Student: Which surface of the target, an acylphosphatase from Actinomycetes, does this antibody Fv cover?

The target is MADQSADRPAPSRGCTTGRLLRVSGRVQGVFFRASTQSEAEDLSLTGWVRNTDQGDVEVLIGGQGPAVDALIRWCHRGPEKARVDHVDERGATDEELASLPASGFEIRR

The starting binder is VH: EVQLVESGGGLVQPGGSLRLSCAASGFTYNVPNMNWVRQAPGKGLEWVSYIYLDSDDTYYADSVKGRFTISRDNAKNSLYLQMNSLRAEDTAVYYCARPDSEDPTSIIPGPMDYWGQGTLVTVSS VL: DIVMTQSPLSLPVTPGEPASISCRSSQSGKKKTLTGVNDWYLQKPGQSPQLLIYLVSNRASGVPDRFSGSGSGTDFTLKISRVEAEDVGVYYCMQLGYSITFGQGTRLEIK

Modelled complex:
């Protein structure tokens, strides 16, 4: 049975959610990656954020579902100087889940 | 016309079980998750559970963990809540809820744009 | 856990006058997991809840522009520029973080 921990808001046993986002708009050169890292760390999420050659920001997020959703919702706004046009999301693949950092949220190239 | 319809509520004794259903219709696009939210008579809203529809990841409020199980059948556009070991404090109207999907370019997880009418669960000896 | 505290809990308003509802969140030992993920819901008498404001300040479809949301950090506000009779009901703030948490509700009534 996949659920959160039975006795407190700590991460559920066996319930780590992974989501991959592609954020488009005016999202590069506006501190998006640094801001995402800061928000993710405040939510105790692991993963990474990077700029793509196509001008998007890509984010791999791992952690507790509600906290993951909170970061996804933040990505629809982005930092103040960003203009977010849309956020595509999907479940992370098994390979992506395995590649999540053990802790912390990384900025990648 | 979009619609969420809950069913399966009723009177049950403490320690009993009940299974709620939520049928969704008229929605054009899938959403990442769906939710159960409850409201005890005369009280405020309390989130109960949600499920990611593409990965089956599930999450529960502390008050129901280990007793309630959320599930779904995407082919039937249906969401379920299996409630076991029911207690008097589980008495409430239970709503299913989901985000808006009419803008497929910006579906935000967690907003509960659409709510069903609710189904009443009464747990009483 | 996040605690969502609404103020006031009861809000009698003369029609045509403005109204303001505040929502403050706290998280034991944590600071701002609350960065712009606040929503507002209205439950009119006898009805299911309805979304009013999402992501702090965005109006949901069909919501009149007399409703506005604002805030940052742990403090969020819903304002109604001119209250109408149809605005009667209970207003809930909601926040997404380690869990999904609603405030205790603000009952808006016409006096």
């Amino acid at each position: 049975m996949a659920d959160q921990s039975a006795d407190r808001p700590a991460p559920s046993r066996g319930c780590t959610t992974g989501r991959l986002l592609r954020v488009s708009g005016r999202v590069q050169g506006v501190f998006f990656r640094a801001s995402t890292q800061s928000e993710a760390e405040d939510l105790s999420l692991t993963g990474w954020v990077r700029n793509t050659d196509q001008g998007d920001v890509e984010v791999l997020i791992g952690g507790q579902g509600p906290a993951v959703d909170a970061l996804i919702r933040w990505c629809h706004r982005g930092p103040e100087k960003a203009r977010v046009d849309h956020v595509d999301e999907r479940g992370a693949t098994d390979e992506e889940l395995a590649s999540l950092p053990a802790s912390g949220f990384e900025i990648r190239r | 016309e979009v619609q969420l319809v809950e069913s399966g509520g009723g009177l049950v004794q403490p320690g009993g079980s009940l299974r709620l259903s939520c049928a969704a219709s008229g929605f054009t696009y899938n959403v990442p998750n769906m939710n159960w939210v409850r409201q005890a008579p005369g009280k405020g809203l309390e989130w109960v559970s949600y499920i990611y529809l593409d990965s089956d990841d599930t999450y529960y409020a502390d008050s129901v963990k280990g007793r309630f199980t959320i599930s779904r059948d995407n082919a039937k556009n249906s969401l379920y809540l299996q409630m076991n070991s029911l207690r008097a404090e589980d008495t409430a109207v239970y709503y299913c809820a989901r985000p808006d999907s009419e803008d497929p370019t910006s579906i935000i997880p967690g907003p509960m744009d659409y709510w069903g009418q609710g189904t009443l669960v009464t747990v009483s000896s | 856990d996040i605690v969502m505290t609404q103020s006031p809990l009861s809000l009698p308003v003369t029609p045509g006058e403005p109204a303001s509802i505040s929502c403050r969140s706290s998280q034991s030992g944590k600071k701002k997991t609350l960065t712009g993920v606040n929503d507002w819901y209205l439950q009119k008498p006898g009805q299911s809840p309805q979304l009013l404001i999402y992501l702090v300040s965005n109006r949901a479809s069909g919501v009149p522009d007399r409703f506005s949301g604002s805030g940052s950090g742990t403090d969020f506000t819903l304002k109604i520029s001119r209250v109408e009779a149809e605005d009667v009901g209970v207003y809930y703030c909601m926040q997404l973080g380690y869990s999904i948490t609603f405030g205790q509700g603000t009952r808006l009534e016409i006096k």

Tutor: It covers a mostly helical face and the neighboring strands. All structures and outcomes here are a model's predictions, plausible but untested by experiment. Binder residues carry HC or LC for heavy or light chain, unprefixed residues are the target's, and numbering is sequential along each chain.

Student: What does HC P109->G/LC T33->R do?

Tutor: The calculation strongly disfavors it. In the parent sequence, HC P109 rests against D69, I72 and R73, and LC T33 against L43. The variant cannot be placed reliably. Glycine may loosen CDR-H3, but either mutation could be responsible.

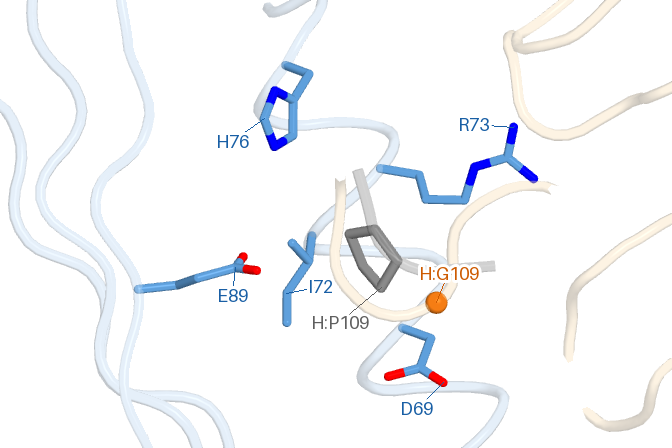
HC P109->G is shown near D69, I72 and R73, with the old side chain gray, the new one orange and target residues blue. These views use one predicted model apiece and draw its polar contacts as dashes; the discussion ignores those that don't recur across predictions.

Student: And HC D100->Y/LC T33->K?

Tutor: This variant is strongly favored and becomes the parent sequence. LC position 33 trades L43 for D42, whose negative charge plausibly suits lysine. HC position 100 has no lasting target contact before or after, so contacts cannot explain any contribution it makes.

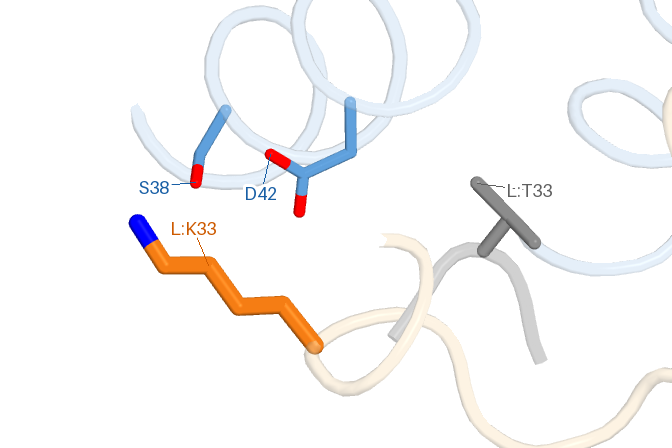
LC T33->K is shown near S38 and D42, with the old binder laid onto the new pose.

Student: How does HC P111->H/LC V37->F fare?

Tutor: It is disfavored by the calculation. HC position 111 only grazes R73 either way. LC F37 packs against W74 but lacks the valine's backbone hydrogen bond to R73, perhaps because the rigid ring displaces the loop.

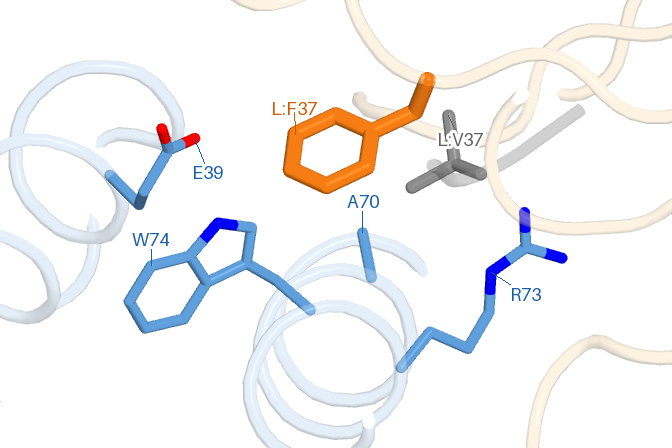
LC V37->F is shown near A70, R73 and W74.

Student: What about HC Y59->L/HC I108->Q?

Tutor: That pair is strongly disfavored, with no dependable binding arrangement. HC Y59 normally lies across Q64, G65 and P66, hydrogen bonding to T17 and the G65 backbone, while HC I108 meets H76. Losing either the flat ring or the hydrophobic contact could unsettle the interface.

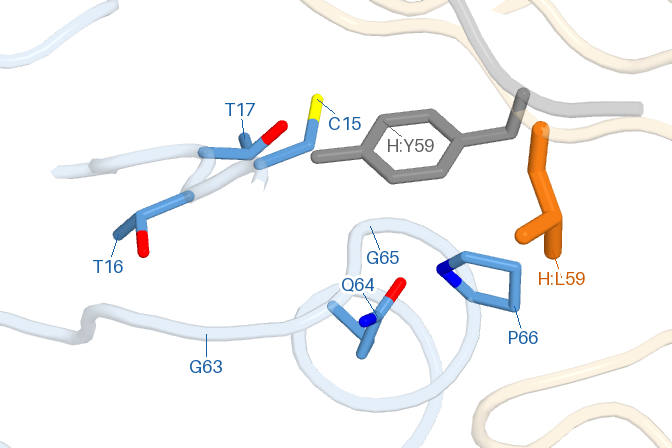
HC Y59->L is shown near T17, Q64, G65 and P66, with the variant laid onto the earlier pose.

Student: What happens with HC S55->T/HC I107->V?

Tutor: The calculation favors it, and both mutations carry forward. HC T55 brushes R13, R19 and G91, where serine has no stable contact. HC position 107 stays at the fringe of H76 and E89. Such faint contacts do not clearly explain the gain.

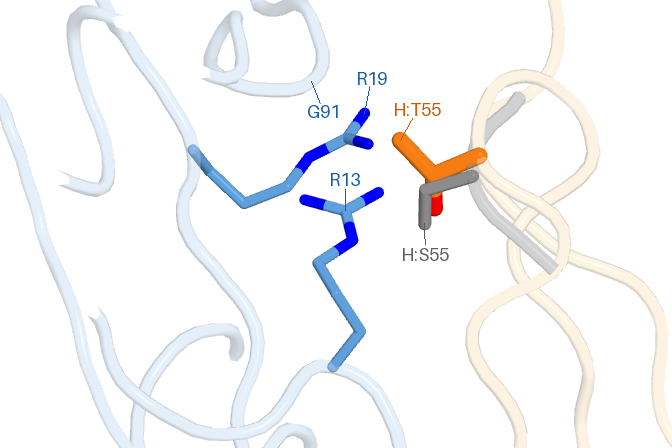
HC S55->T is shown near R13, R19 and G91.

Student: And HC D103->S/LC Y98->F?

Tutor: This one is disfavored. HC S103 loses the aspartate's hydrogen bond to H86. LC F98 settles on L43, whereas tyrosine skims a wider patch including D42 and S44. Either missing polar group might matter.

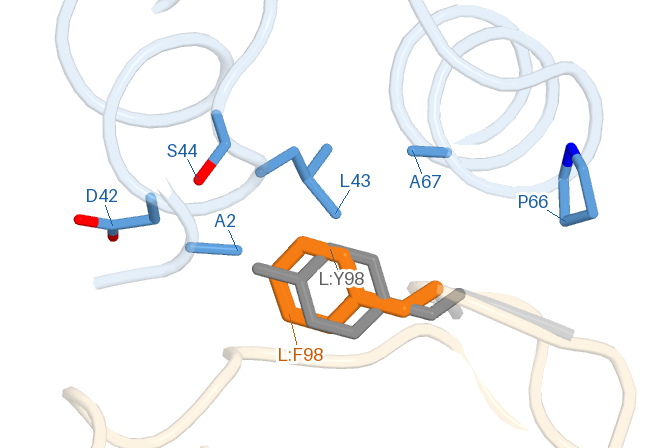
LC Y98->F is shown near D42, L43 and S44.

Student: How about LC K33->L/LC S99->V?

Tutor: The calculation disfavors it. LC K33 lies loosely beside E39 and D42, so leucine may sacrifice a useful charge attraction. LC position 99 still only grazes P66. Elsewhere, LC V56 gains contact with R77 while LC V37 leaves A70.

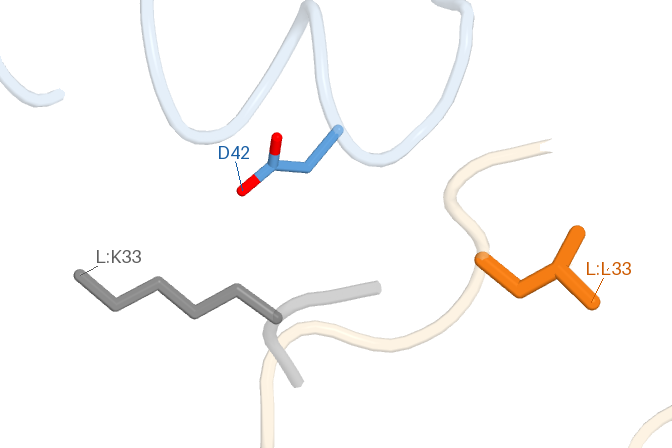
LC K33->L is shown near D42, with the old binder laid onto the new pose.

Student: What comes of HC D57->E/LC S99->F?

Tutor: It is disfavored. HC E57 keeps the hydrogen bond to T17 but not the packing, and LC F99 loses the light touch on P66. The binder shifts, gaining light-chain contacts with H76 and R77 while losing hydrogen bonds from HC Y50 to G65 and HC D54 to G91. Added bulk may cause the shift.

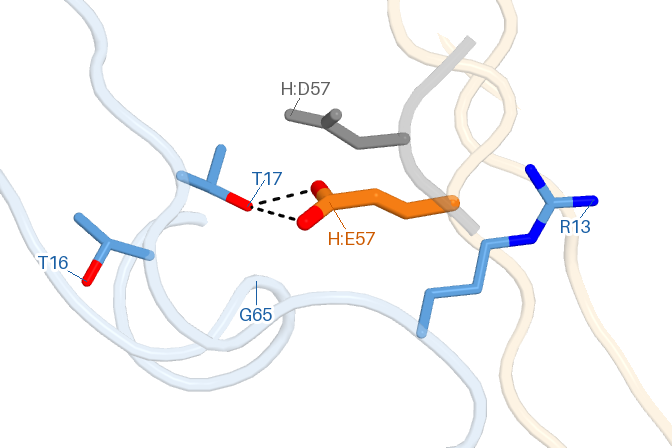
HC D57->E is shown near R13, T16 and T17.

Student: And HC P109->N/LC G36->E?

Tutor: The variant is disfavored by the calculation, despite new polar contacts. HC N109 hydrogen bonds to D69 and E89, and LC E36 forms a salt bridge with R77, which glycine scarcely reaches. These may not repay the lost proline packing on D69, I72 and R73, since burying polar groups means stripping away water.

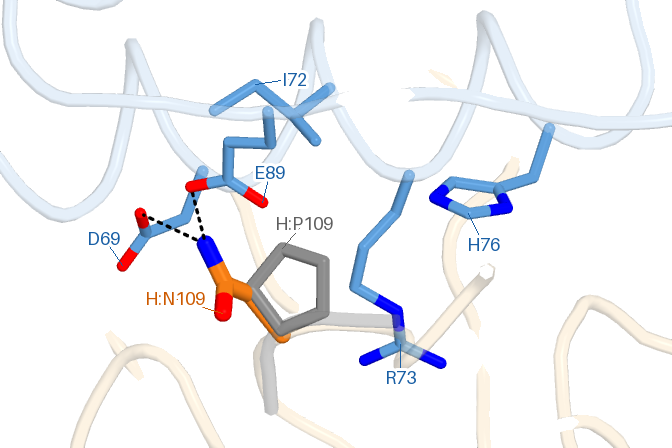
HC P109->N is shown near D69, I72, R73 and E89.

Student: What does HC P111->Q/LC V37->L do?

Tutor: It is favored and becomes the parent sequence. HC Q111, like proline, only skims R73. LC L37 gives up A70 but reaches W74 and R77 while keeping the backbone hydrogen bond to R73. Leucine may fit where phenylalanine is too rigid, though their partner mutations differ. CDR-H3 also rearranges, with HC T105 replacing HC S106 against H86 and V87.

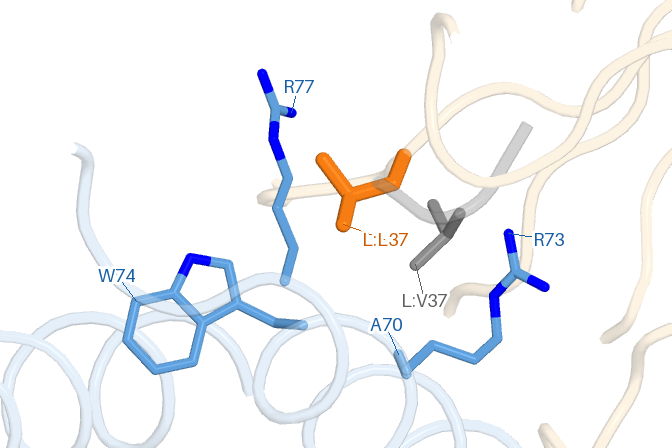
LC V37->L is shown near A70, R73, W74 and R77.

Student: How does HC Y52->V/LC L96->K fare?

Tutor: The calculation strongly disfavors it. HC Y52 spans T17, R19, G65 and D69, hydrogen bonding to D69 and the G65 backbone, whereas valine merely touches G65. LC K96 loses leucine's packing on D69 and A70 and puts positive charge beside R73. Either change could drive the accompanying shift in pose.

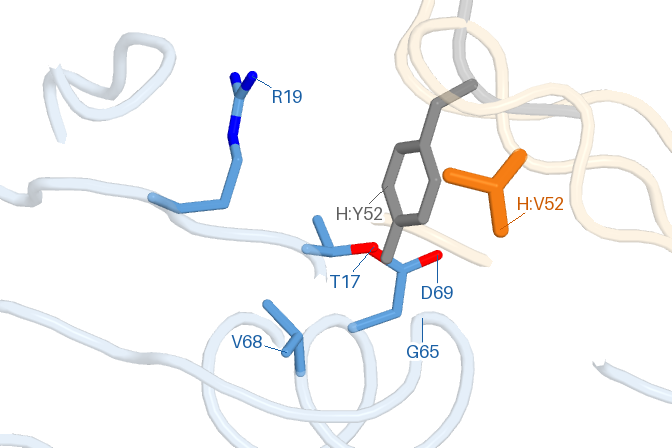
HC Y52->V is shown near T17, R19, G65 and D69.

Student: What about HC Y59->R/LC Y98->A?

Tutor: It is strongly disfavored. HC R59 retains only P66 from the tyrosine's network, and LC A98 no longer reaches L43 or A67. Both aromatic rings probably provide useful surface coverage, but their shares cannot be separated.

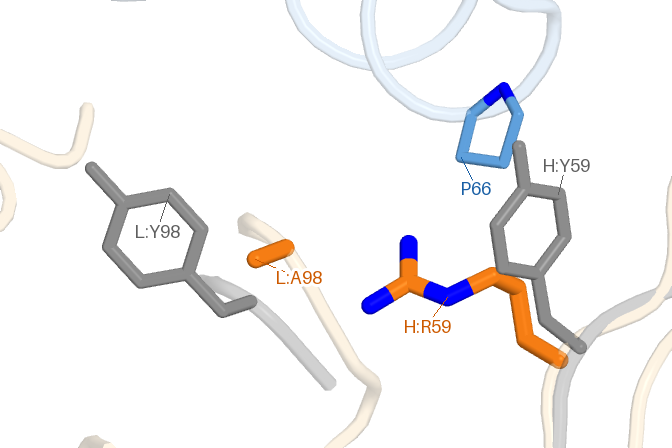
HC Y59->R/LC Y98->A is shown with P66, the old binder laid onto the new pose.

Student: And HC T105->G/HC V107->I?

Tutor: The calculation is essentially indifferent, so the parent sequence stays. HC G105 loses threonine's contacts with H86 and D88 but keeps the backbone pairing with V87. HC position 107 keeps its backbone hydrogen bond to H76. This stretch may depend mainly on its backbone.

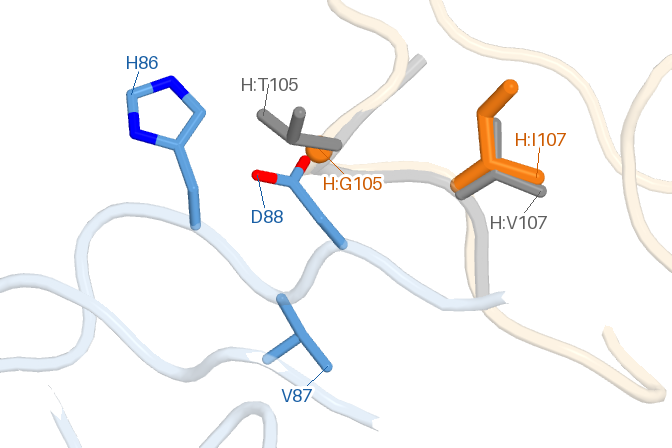
HC T105->G/HC V107->I is shown with H86, V87 and D88.

Student: What happens with HC Y59->L/LC D39->W?

Tutor: This pair is strongly disfavored. HC L59 holds only P66, without the tyrosine's hydrogen bonds. LC W39 lies against R73 but cannot replace the aspartate's salt bridge, probably leaving that arginine's charge poorly compensated.

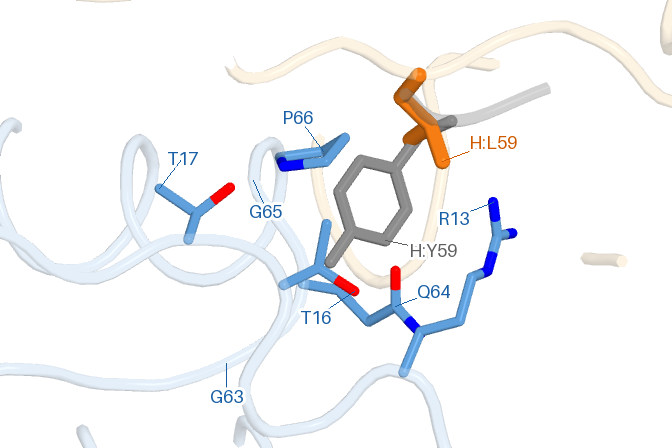
HC Y59->L is shown near T17, Q64, G65 and P66.

Student: How about LC D39->G/LC G97->F?

Tutor: The calculation disfavors it by a wide margin. The R73 salt bridge disappears, and LC F97 exchanges glycine's backbone hydrogen bond with A67 for packing on L43. The binder moves, suggesting that these polar links help position it.

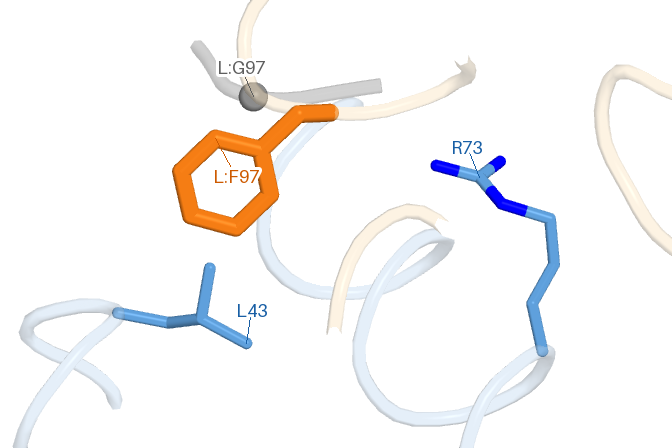
LC G97->F is shown with L43 and R73.

Student: And HC D103->L/LC L96->I?

Tutor: It comes out about even, leaving the parent sequence unchanged. HC L103 loses the hydrogen bond to H86, which suggests that bond is dispensable. LC I96 trades D69 and A70 for P66 but stays against R73, so a similar hydrophobic side chain seems tolerated.

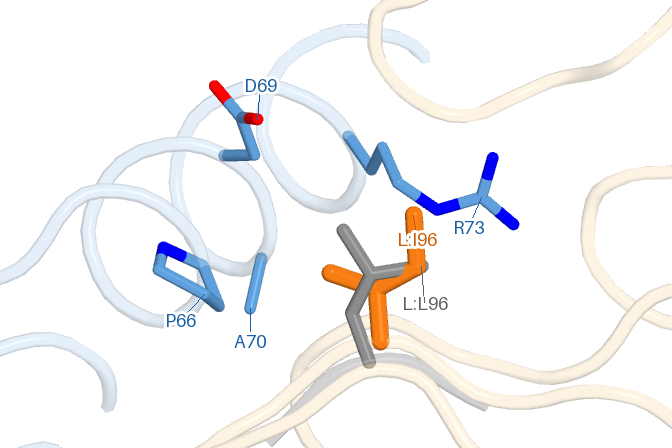
LC L96->I is shown near P66, D69, A70 and R73.

Student: What does HC Y50->K/HC Y59->F do?

Tutor: It is neither favored nor disfavored, and the parent sequence stands. HC K50 replaces tyrosine's contacts with G65, P66 and D69 by a salt bridge to D69. HC F59 loses its hydrogen bonds but still covers Q64 through P66, and also C15 through T17. The ring may matter more than the hydroxyl, although the salt bridge could mask a cost.

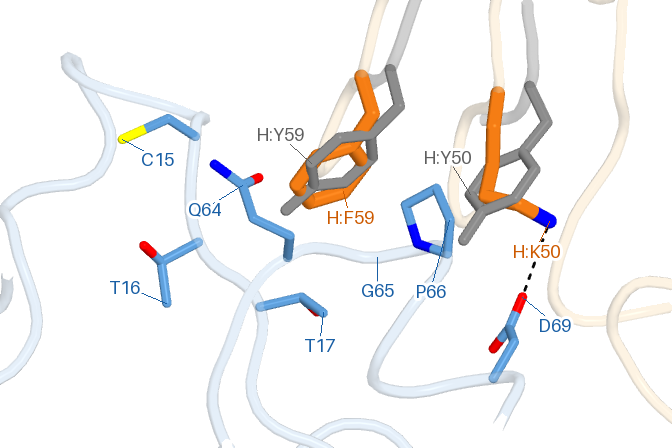
HC Y50->K/HC Y59->F is shown with T17, Q64, G65, P66 and D69.

Student: Which design is best overall?

Tutor: It combines HC S55->T/HC D100->Y/HC I107->V/HC P111->Q with LC T33->K/LC V37->L. The calculation strongly favors it over the start and predicts its interface confidently.

Its sequence is VH: EVQLVESGGGLVQPGGSLRLSCAASGFTYNVPNMNWVRQAPGKGLEWVSYIYLDTDDTYYADSVKGRFTISRDNAKNSLYLQMNSLRAEDTAVYYCARPYSEDPTSVIPGQMDYWGQGTLVTVSS VL: DIVMTQSPLSLPVTPGEPASISCRSSQSGKKKKLTGLNDWYLQKPGQSPQLLIYLVSNRASGVPDRFSGSGSGTDFTLKISRVEAEDVGVYYCMQLGYSITFGQGTRLEIK

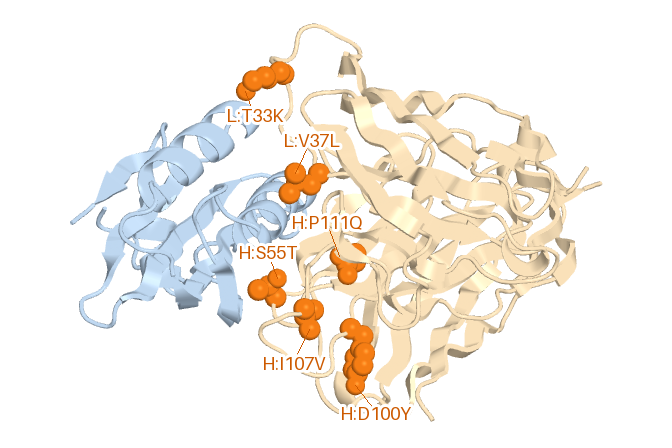
The final complex is shown with the target pale blue, the binder pale orange and side chains that differ from the start as orange spheres.

Student: What does this target want from a binder?

Tutor: Because the mutations come in pairs, individual preferences are inferences. The predictions favor surrounding D69 and R73 with complementary partners. D69 takes hydrogen bonds from HC N33, HC Y50 and HC Y52, with lysine apparently tolerated at HC position 50. R73 takes an acid at LC position 39 and aliphatic packing at LC position 96.

Around that center, they favor an aromatic ring at HC position 59 over Q64 through P66, proline at HC position 109 against I72, leucine at LC position 37 against W74 and R77, and tyrosine at LC position 98 against L43. LC G97 supplies a backbone bond to A67, and lysine seems to suit LC position 33 near the acidic edge.

HC positions 103 and 105 look more forgiving. The predictions argue against removing the rings at HC positions 52 and 59, abandoning the R73 salt bridge, enlarging LC S99, or trading the packing of HC P109 for polar contacts.